# A minibinder for ribosome hibernation promoting factor

The target is ribosome hibernation promoting factor from Planctomycetota, or possibly one domain of it. Proteins of this family help bacteria hold ribosomes in an inactive state.

Target sequence: MQVTVSARHMEVSQKLREYAEEKAQKFPHFYDRVLSAEIVFDVEGIRHRCDIIVRGDHHTTFVAKEEHENPYAAFDAAEKDLERQLNRHKERHRNRKHPGMDGSPGGA

Starting binder, 82 residues: MSKTLRDLKSLLKYAEARDLPKIKATAKLIGKAAEKTSSQLEKWTLGYVKHLGEEYNGDERQLKTLIRATKSAIRYMERKEA

Backbone model:
């Protein structure tokens, strides 16, 4: 899985980058078809924002956007939102466990 | 006013003055305060400021980021102590 961290109007400290990258490596545990995560930090006045865009196979996209007084809190809130979205998506696919495949072609 | 809030306000003054030695010294004090709190939100708030101050090397983008983060931390501490 590819992870990118960028920022607008602010610098990402090395420690913040390391934290965000480490946490993002957990996304495939919630939905194993995840291909990439793009993490974007920004600041407006004294409010920090964190946008996370997670892309999976088959054009699947998950987006979380959060604001807080510091970037760690904004990131943590956005990461938690993504975990919930990914689990919900995985549950939808798990619920297709009754395929009704009687008479399906078995070979080419 | 707490020592932490006083140190944050001093850091803002030193950052605006571009006083690198005092920025580094004050960031260290903020880091010690971050180690003593049990509040995760406070640890994140103070820790971010500490790391920005430690990494500051005279670059204006770093300075702008440090000033914004310090102002945010001041507001956080003022609300917490109110």
């Amino acid at each position: 899985m590819q992870v990118t961290v960028s920022a607008r109007h602010m610098e990402v400290s090395q420690k913040l980058r390391e934290y965000a990258e480490e946490k993002a490596q957990k996304f495939p545990h919630f939905y194993d078809r995840v291909l990439s995560a793009e993490i974007v930090f920004d600041v407006e006045g004294i409010r920090h924002r964190c946008d996370i865009i997670v892309r999976g196979d088959h054009h699947t996209t998950f987006v979380a956007k959060e604001e807080h007084e510091n970037p760690y809190a904004a990131f943590d809130a956005a990461e938690k939102d993504l975990e919930r979205q990914l689990n919900r998506h995985k549950e939808r696919h798990r619920n297709r466990k009754h395929p009704g495949m009687d008479g399906s072609p078995g070979g080419a | 006013m707490s020592k932490t809030l006083r140190d944050l306000k001093s850091l803002l003054k030193y950052a605006e003055a571009r006083d690198l030695p005092k920025i580094k010294a004050t960031a260290k004090l903020i880091g010690k305060a971050a180690e003593k709190t049990s509040s995760q939100l406070e640890k994140w708030t103070l820790g971010y400021v500490k790391h920005l101050g430690e990494e500051y090397n005279g670059d204006e983008r770093q300075l702008k980021t440090l000033i914004r983060a310090t102002k945010s931390a001041i507001r956080y501490m003022e609300r917490k102590e109110a």

The site spans three stretches of the target: a loop and helix from His9 to Leu16, strands and a loop from Val43 to His48, and a segment running from His68 into a helix bearing Pro71, Tyr72, Ala73 and Asp76. The binder meets them with its third and fourth helices.

All structures and outcomes here are computed, not measured. Each candidate is made from the best design so far, the baseline, and compared with it.

## Helix 3 and its neighbors on helix 4

The first candidate, Tyr48Phe, removes the hydroxyl from a binder ring that rests against the target's Pro71 and Tyr72. The mutation is predicted to be highly detrimental to binding. No reliable bound arrangement emerges. The hydroxyl may matter, although the tyrosine's contacts include no hydrogen bond that would explain why.

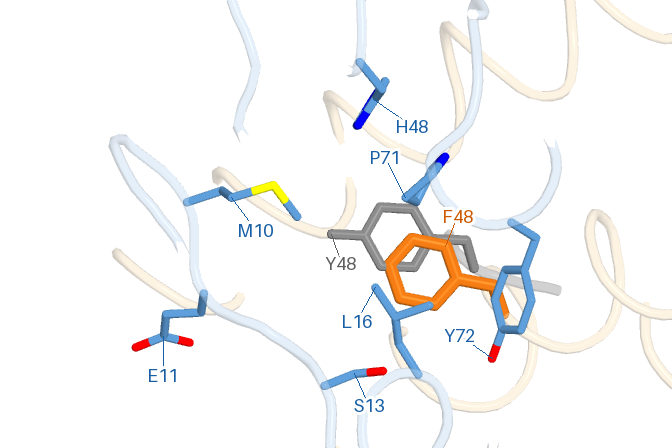
Tyr48Phe, with the old side chain gray, the new one orange, and target residues including Pro71 and Tyr72 blue. The close-ups each come from a single predicted structure, whose polar contacts are dashed; the discussion ignores those that don't recur across predictions.

Leu41Phe enlarges the binder side chain that lies against the target's His68. With this mutation, binding is expected to fall sharply. The ring meets the target's Glu69 and Ala73 instead, and binder Thr65 loses its packing against target Glu11, suggesting that the added bulk disturbs the fit some distance away.

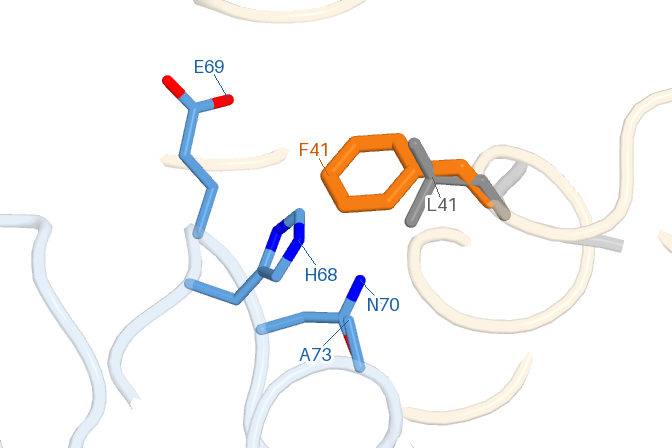
Leu41Phe beside target His68, Glu69, Asn70 and Ala73.

Leu63Gln makes a helix 4 residue polar at a position with no lasting target contact. Modeling suggests that the binder loses affinity. Glutamine does not engage the target either, so contacts leave the loss unexplained; leucine may support the binder's own fold.

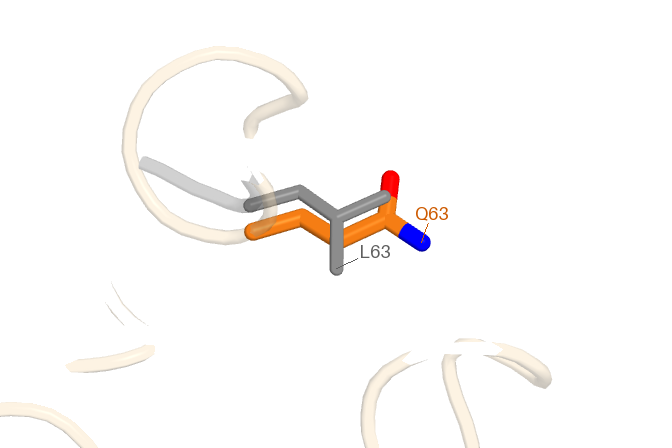
Leu63Gln, with no target residue near enough to draw.

Trp44Tyr and Ser72Tyr come together. The tryptophan covers the target's Tyr72, Ala73 and Asp76, while the serine hydrogen-bonds to the backbone of target Ile46. Placed in the baseline, the pair shifts predicted binding very unfavorably. The binder has no dependable placement. Tyrosine may be too large for the serine's position, but neither mutation is tested alone.

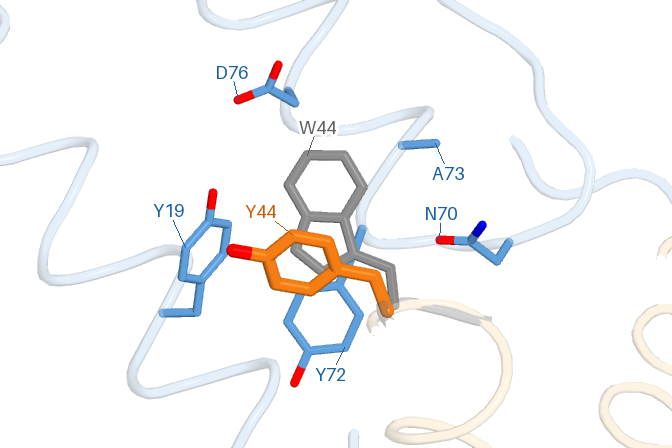
Trp44Tyr overlaid on the baseline pose, near target Tyr72, Ala73 and Asp76.

Leu41Val shortens the side chain that reaches the target's His68. Once it is made, the modeled interaction is undermined. Valine only grazes target Asn70, so hydrophobic character without leucine's reach appears insufficient.

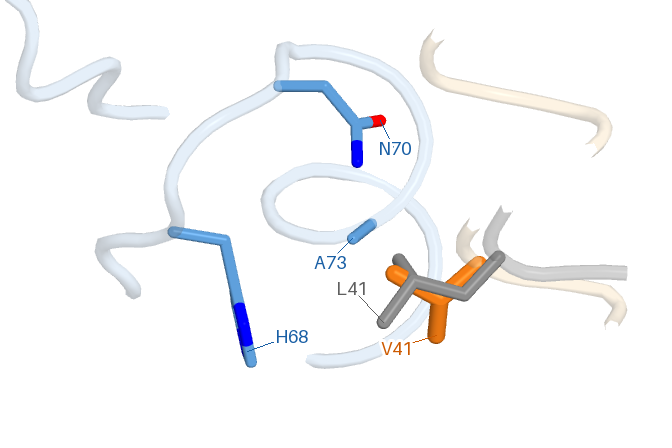
Leu41Val beside target His68, Asn70 and Ala73.

Glu55Tyr replaces a glutamate that lies along the target's Ser13 and Gln14 and hydrogen-bonds to the Gln14 backbone. Predicted affinity drops far below the baseline, and the complex is no longer well defined. A carboxylate suits the exposed backbone amides at the start of a helix, a role that a bulky phenol probably cannot fill.

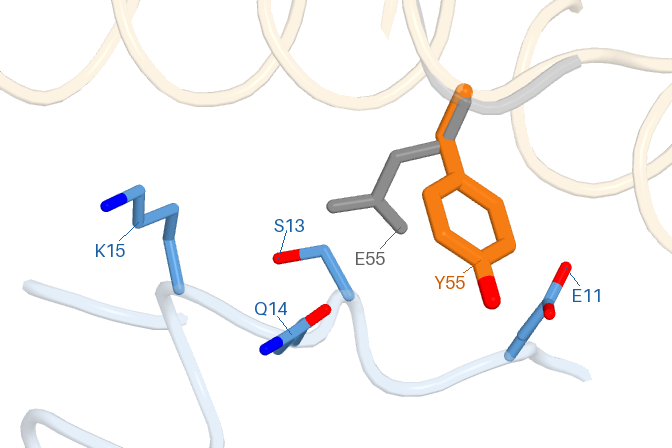
Glu55Tyr overlaid on the baseline pose, near target Ser13, Gln14 and Lys15.

Thr45Leu exchanges a hydrogen-bonding partner of the target's Asn70 for a larger, nonpolar residue. This is predicted to harm binding severely. No convincing docking is found, plausibly because leucine both crowds the asparagine and offers it no hydroxyl.

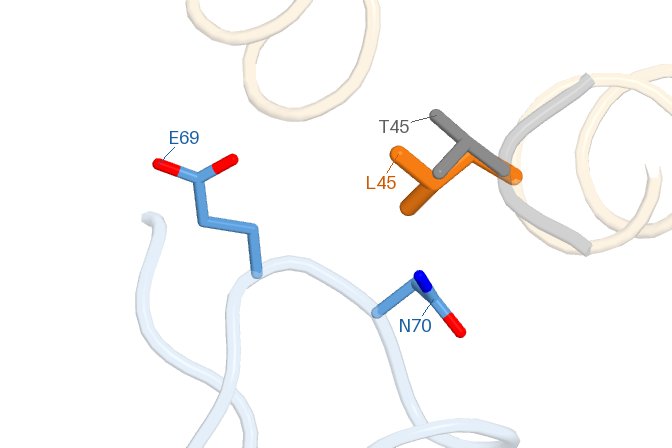
Thr45Leu overlaid on the baseline pose, near target Glu69 and Asn70.

Leu41Thr puts a small polar residue where leucine touches the target's His68. If it is applied, computed binding goes down steeply. The binder's position becomes uncertain. Threonine has roughly valine's shape, so polarity may add to the cost of a shorter reach.

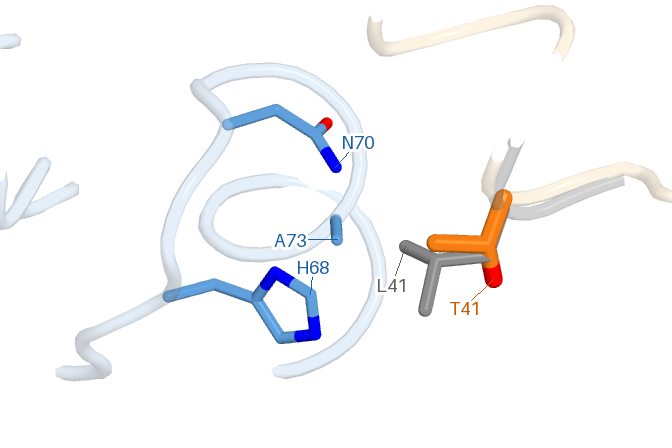
Leu41Thr beside target His68, Asn70 and Ala73.

## Around the target's Tyr72 helix

Trp44Tyr now accompanies Glu55Ser, altering the contacts with the target's Tyr72, Ala73 and Asp76 and with its Ser13 and Gln14. Modeling suggests a large loss of affinity. No trustworthy complex results. Both replacements are smaller and may loosen two parts of helix 3 at once.

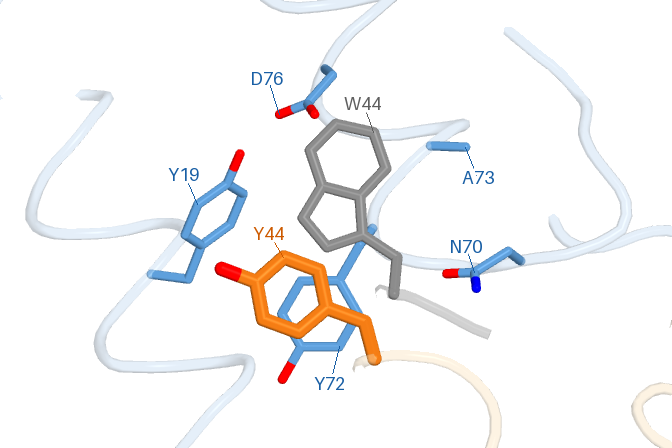
Trp44Tyr among target Tyr19, Asn70, Tyr72, Ala73 and Asp76.

Trp44Gln is paired with Arg68Ile. The tryptophan lies over the target's Tyr72, Ala73 and Asp76; the arginine touches target Val43 and hydrogen-bonds to the Gly45 backbone. In the baseline, these mutations shift predicted binding very favorably. Gln44 still touches Tyr72 and adds a hydrogen bond to Asp76. Ile68 keeps the Val43 contact without the backbone bond, and binder Thr65 no longer packs against target Glu11.

An amide may suit the charged aspartate better than an indole does, and isoleucine is a natural partner for valine, but their contributions cannot be separated. Both mutations enter the baseline.

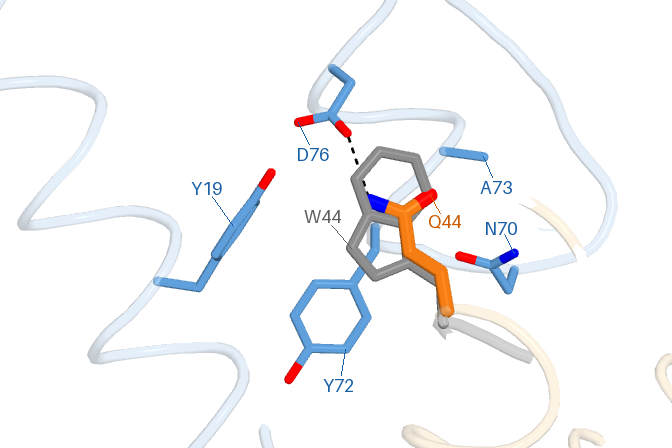
Trp44Gln among target Tyr19, Asn70, Tyr72, Ala73 and Asp76.

Leu41Val with Thr45Asp changes the binder's partners for target His68 and Asn70. Once both are made, the predicted interaction is greatly weakened, with no clear binding mode. Valine is already unfavorable alone, and aspartate may compound this by bringing negative charge near the target's Glu69.

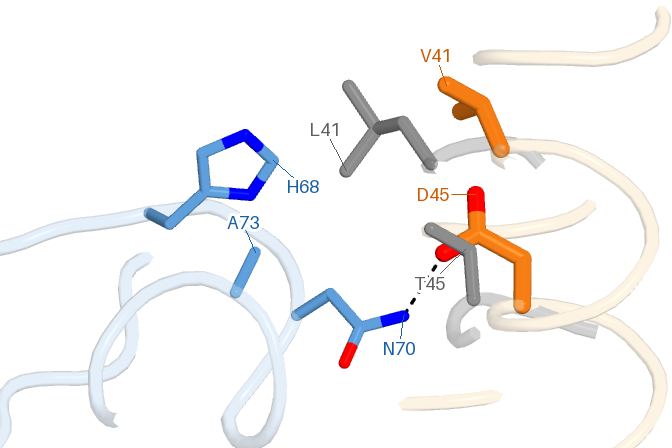
Thr45Asp and Leu41Val beside target His68, Asn70 and Ala73.

Gln44Phe and Glu55Gln replace the residues that hydrogen-bond to the target's Asp76 and Gln14 backbone, respectively. Computed affinity is far lower than the baseline's. Phe44 rests on target Tyr72 and Ala73, and Gln55 on Ser13, but both hydrogen bonds disappear. Their loss probably outweighs a new bond from binder Ser72 to the backbone of target Glu69.

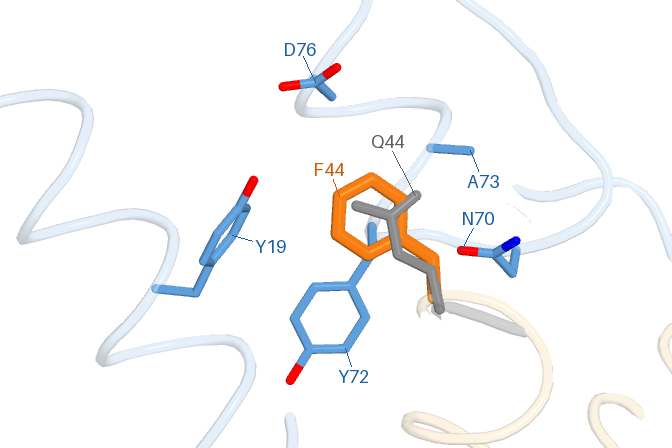
Gln44Phe near target Tyr72, Ala73 and Asp76.

Thr45Leu and Tyr48Val put aliphatic side chains in place of the hydrogen bond to target Asn70 and the ring against Pro71 and Tyr72. The combination is predicted to be very damaging to binding. The binder finds no credible seat, consistent with the earlier result for Thr45Leu alone; valine's share is unknown.

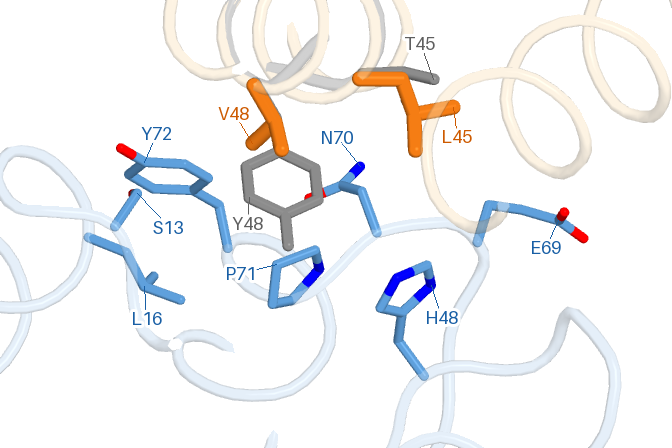
Tyr48Val and Thr45Leu overlaid on the baseline pose, near target Asn70, Pro71 and Tyr72.

Gln44Leu and Tyr48Leu replace two neighbors of the target's Tyr72, which also contact its Asp76 and Pro71, respectively. With both applied, binding is expected to decline sharply. The bound geometry is unresolved. Leucine supplies neither an amide nor an aromatic ring, and either absence could matter.

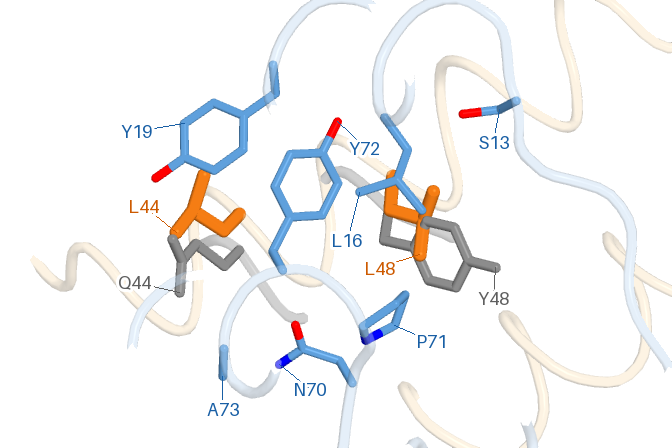
Tyr48Leu and Gln44Leu near target Leu16, Pro71, Tyr72 and Ala73.

Leu41Asn joins Tyr48Phe, changing the residues against target His68 and against Pro71 and Tyr72. Modeling suggests that the binder loses much of its affinity. Asn41 only brushes the target's Asn70 and Ala73. Phe48 keeps the tyrosine's partners and adds target Ser13, Leu16 and His48, while binder Ser72 gains packing against target Ile46. These extra contacts apparently cannot offset two mutations at positions already seen to be sensitive.

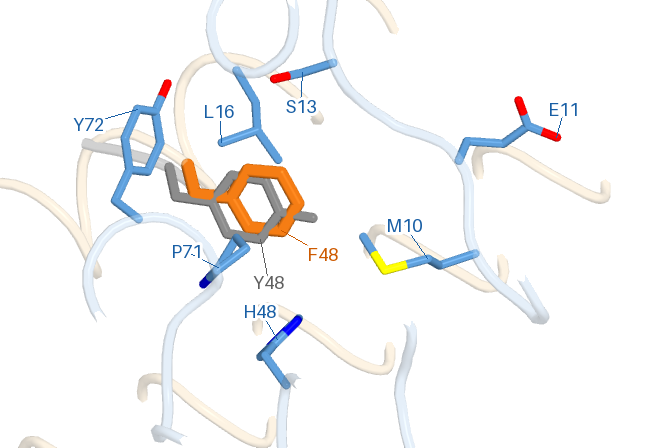
Tyr48Phe among target Ser13, Leu16, His48, Pro71 and Tyr72.

Tyr48Met offers the target's Pro71 and Tyr72 a flexible thioether in place of the ring. In the baseline, it moves predicted binding far in the unfavorable direction. No reliable complex forms in the model, again suggesting that hydrophobicity alone cannot replace the phenol.

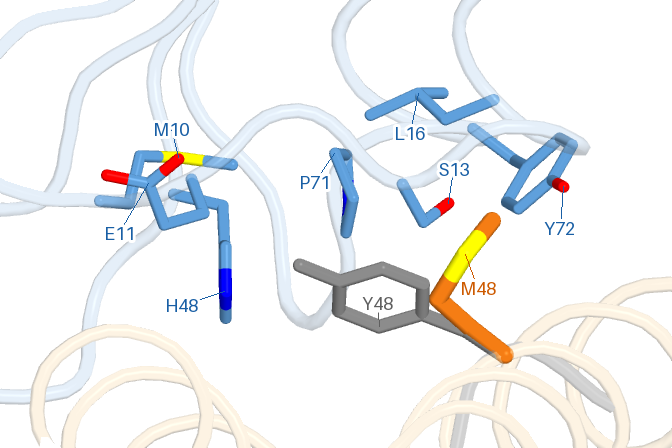
Tyr48Met overlaid on the baseline pose, near target Leu16, Pro71 and Tyr72.

## Around the target's Glu11 and Ser13

His51Glu introduces an acid where histidine leans on the target's Lys15. Once it is made, the modeled interaction is strengthened. Glu51 still touches Lys15, and it both packs against and hydrogen-bonds to target Ser13 and Tyr72. Bridging two stretches of the site likely explains the gain; the lysine's charge may help, though no salt bridge is seen. The mutation is carried forward.

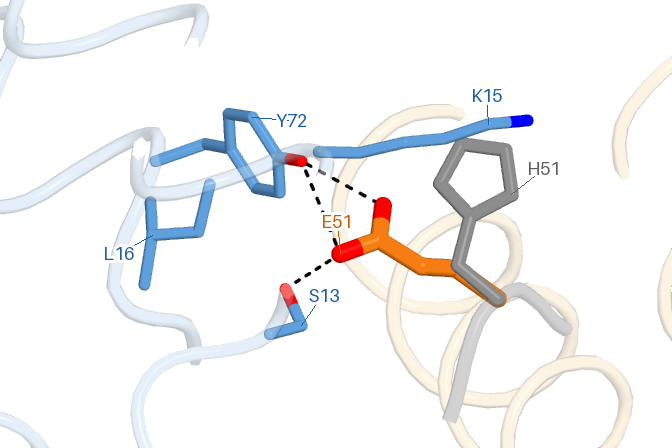
His51Glu among target Ser13, Lys15, Leu16 and Tyr72.

Tyr48Arg and Ser72Asp add charges where the binder contacts target Pro71 and Tyr72 and the Ile46 backbone. Predicted affinity decreases greatly relative to the baseline, and the binder cannot be placed with confidence. Arginine may fit the ring's position poorly, and aspartate cannot donate a hydrogen bond as serine can, but the effects are confounded.

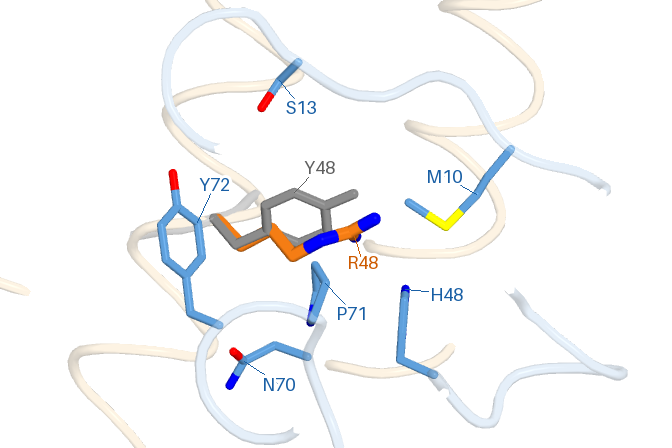
Tyr48Arg overlaid on the baseline pose, near target His48, Pro71 and Tyr72.

Arg61Lys keeps the positive charge of a residue that, in this baseline, lies against the target's Glu11 and forms a salt bridge with it. The mutation is predicted to be roughly neutral for binding. Lysine scarcely reaches Glu11, and binder Asp59 now sits close to that like charge. The salt bridge may therefore contribute little. The baseline keeps arginine.

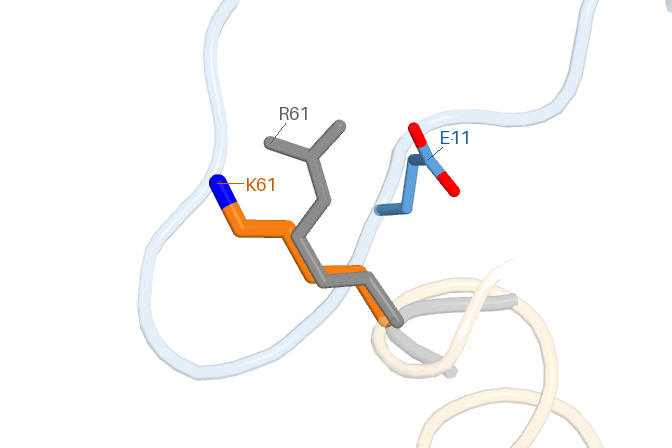
Arg61Lys beside target Glu11.

## The whole interface

The best design carries Trp44Gln, His51Glu and Arg68Ile. Its modeled interface is confident, and it is predicted to bind far better than the starting binder.

Final sequence: MSKTLRDLKSLLKYAEARDLPKIKATAKLIGKAAEKTSSQLEKQTLGYVKELGEEYNGDERQLKTLIIATKSAIRYMERKEA

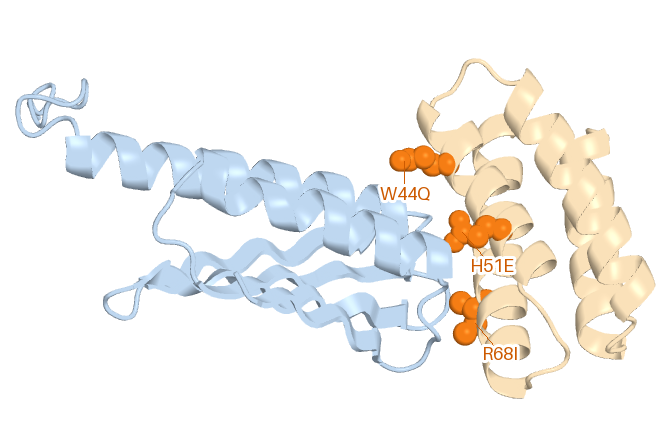
The final complex, with the target pale blue, the binder pale orange and the mutated side chains as orange spheres.

The predictions favor a helix 3 that combines close packing with well-placed polar groups. Leu41 reaches the target's His68, Thr45 hydrogen-bonds to Asn70, and Tyr48 sets its ring against Pro71 and Tyr72. Glutamate at binder position 51 links target Ser13 and Tyr72, while glutamate at 55 engages the backbone of target Gln14 and Lys15. Glutamine at 44, bonded to target Asp76, is favored jointly with isoleucine at 68 against target Val43.

On helix 4, Thr65 and Ser72 hydrogen-bond to the target backbone at Glu11 and Ile46. Binder Lys71 and Arg75 also touch Ile46, and Tyr76 and Arg79 meet target Glu69, though these four are untested. Position 61 accepts arginine or lysine.

The predictions disfavor a larger, shorter or polar residue at 41, leucine at 45, tyrosine at 55, glutamine at 63, and every tested replacement of Tyr48. Above all, they argue against trading the hydrogen-bonding groups of helix 3 for hydrophobic bulk.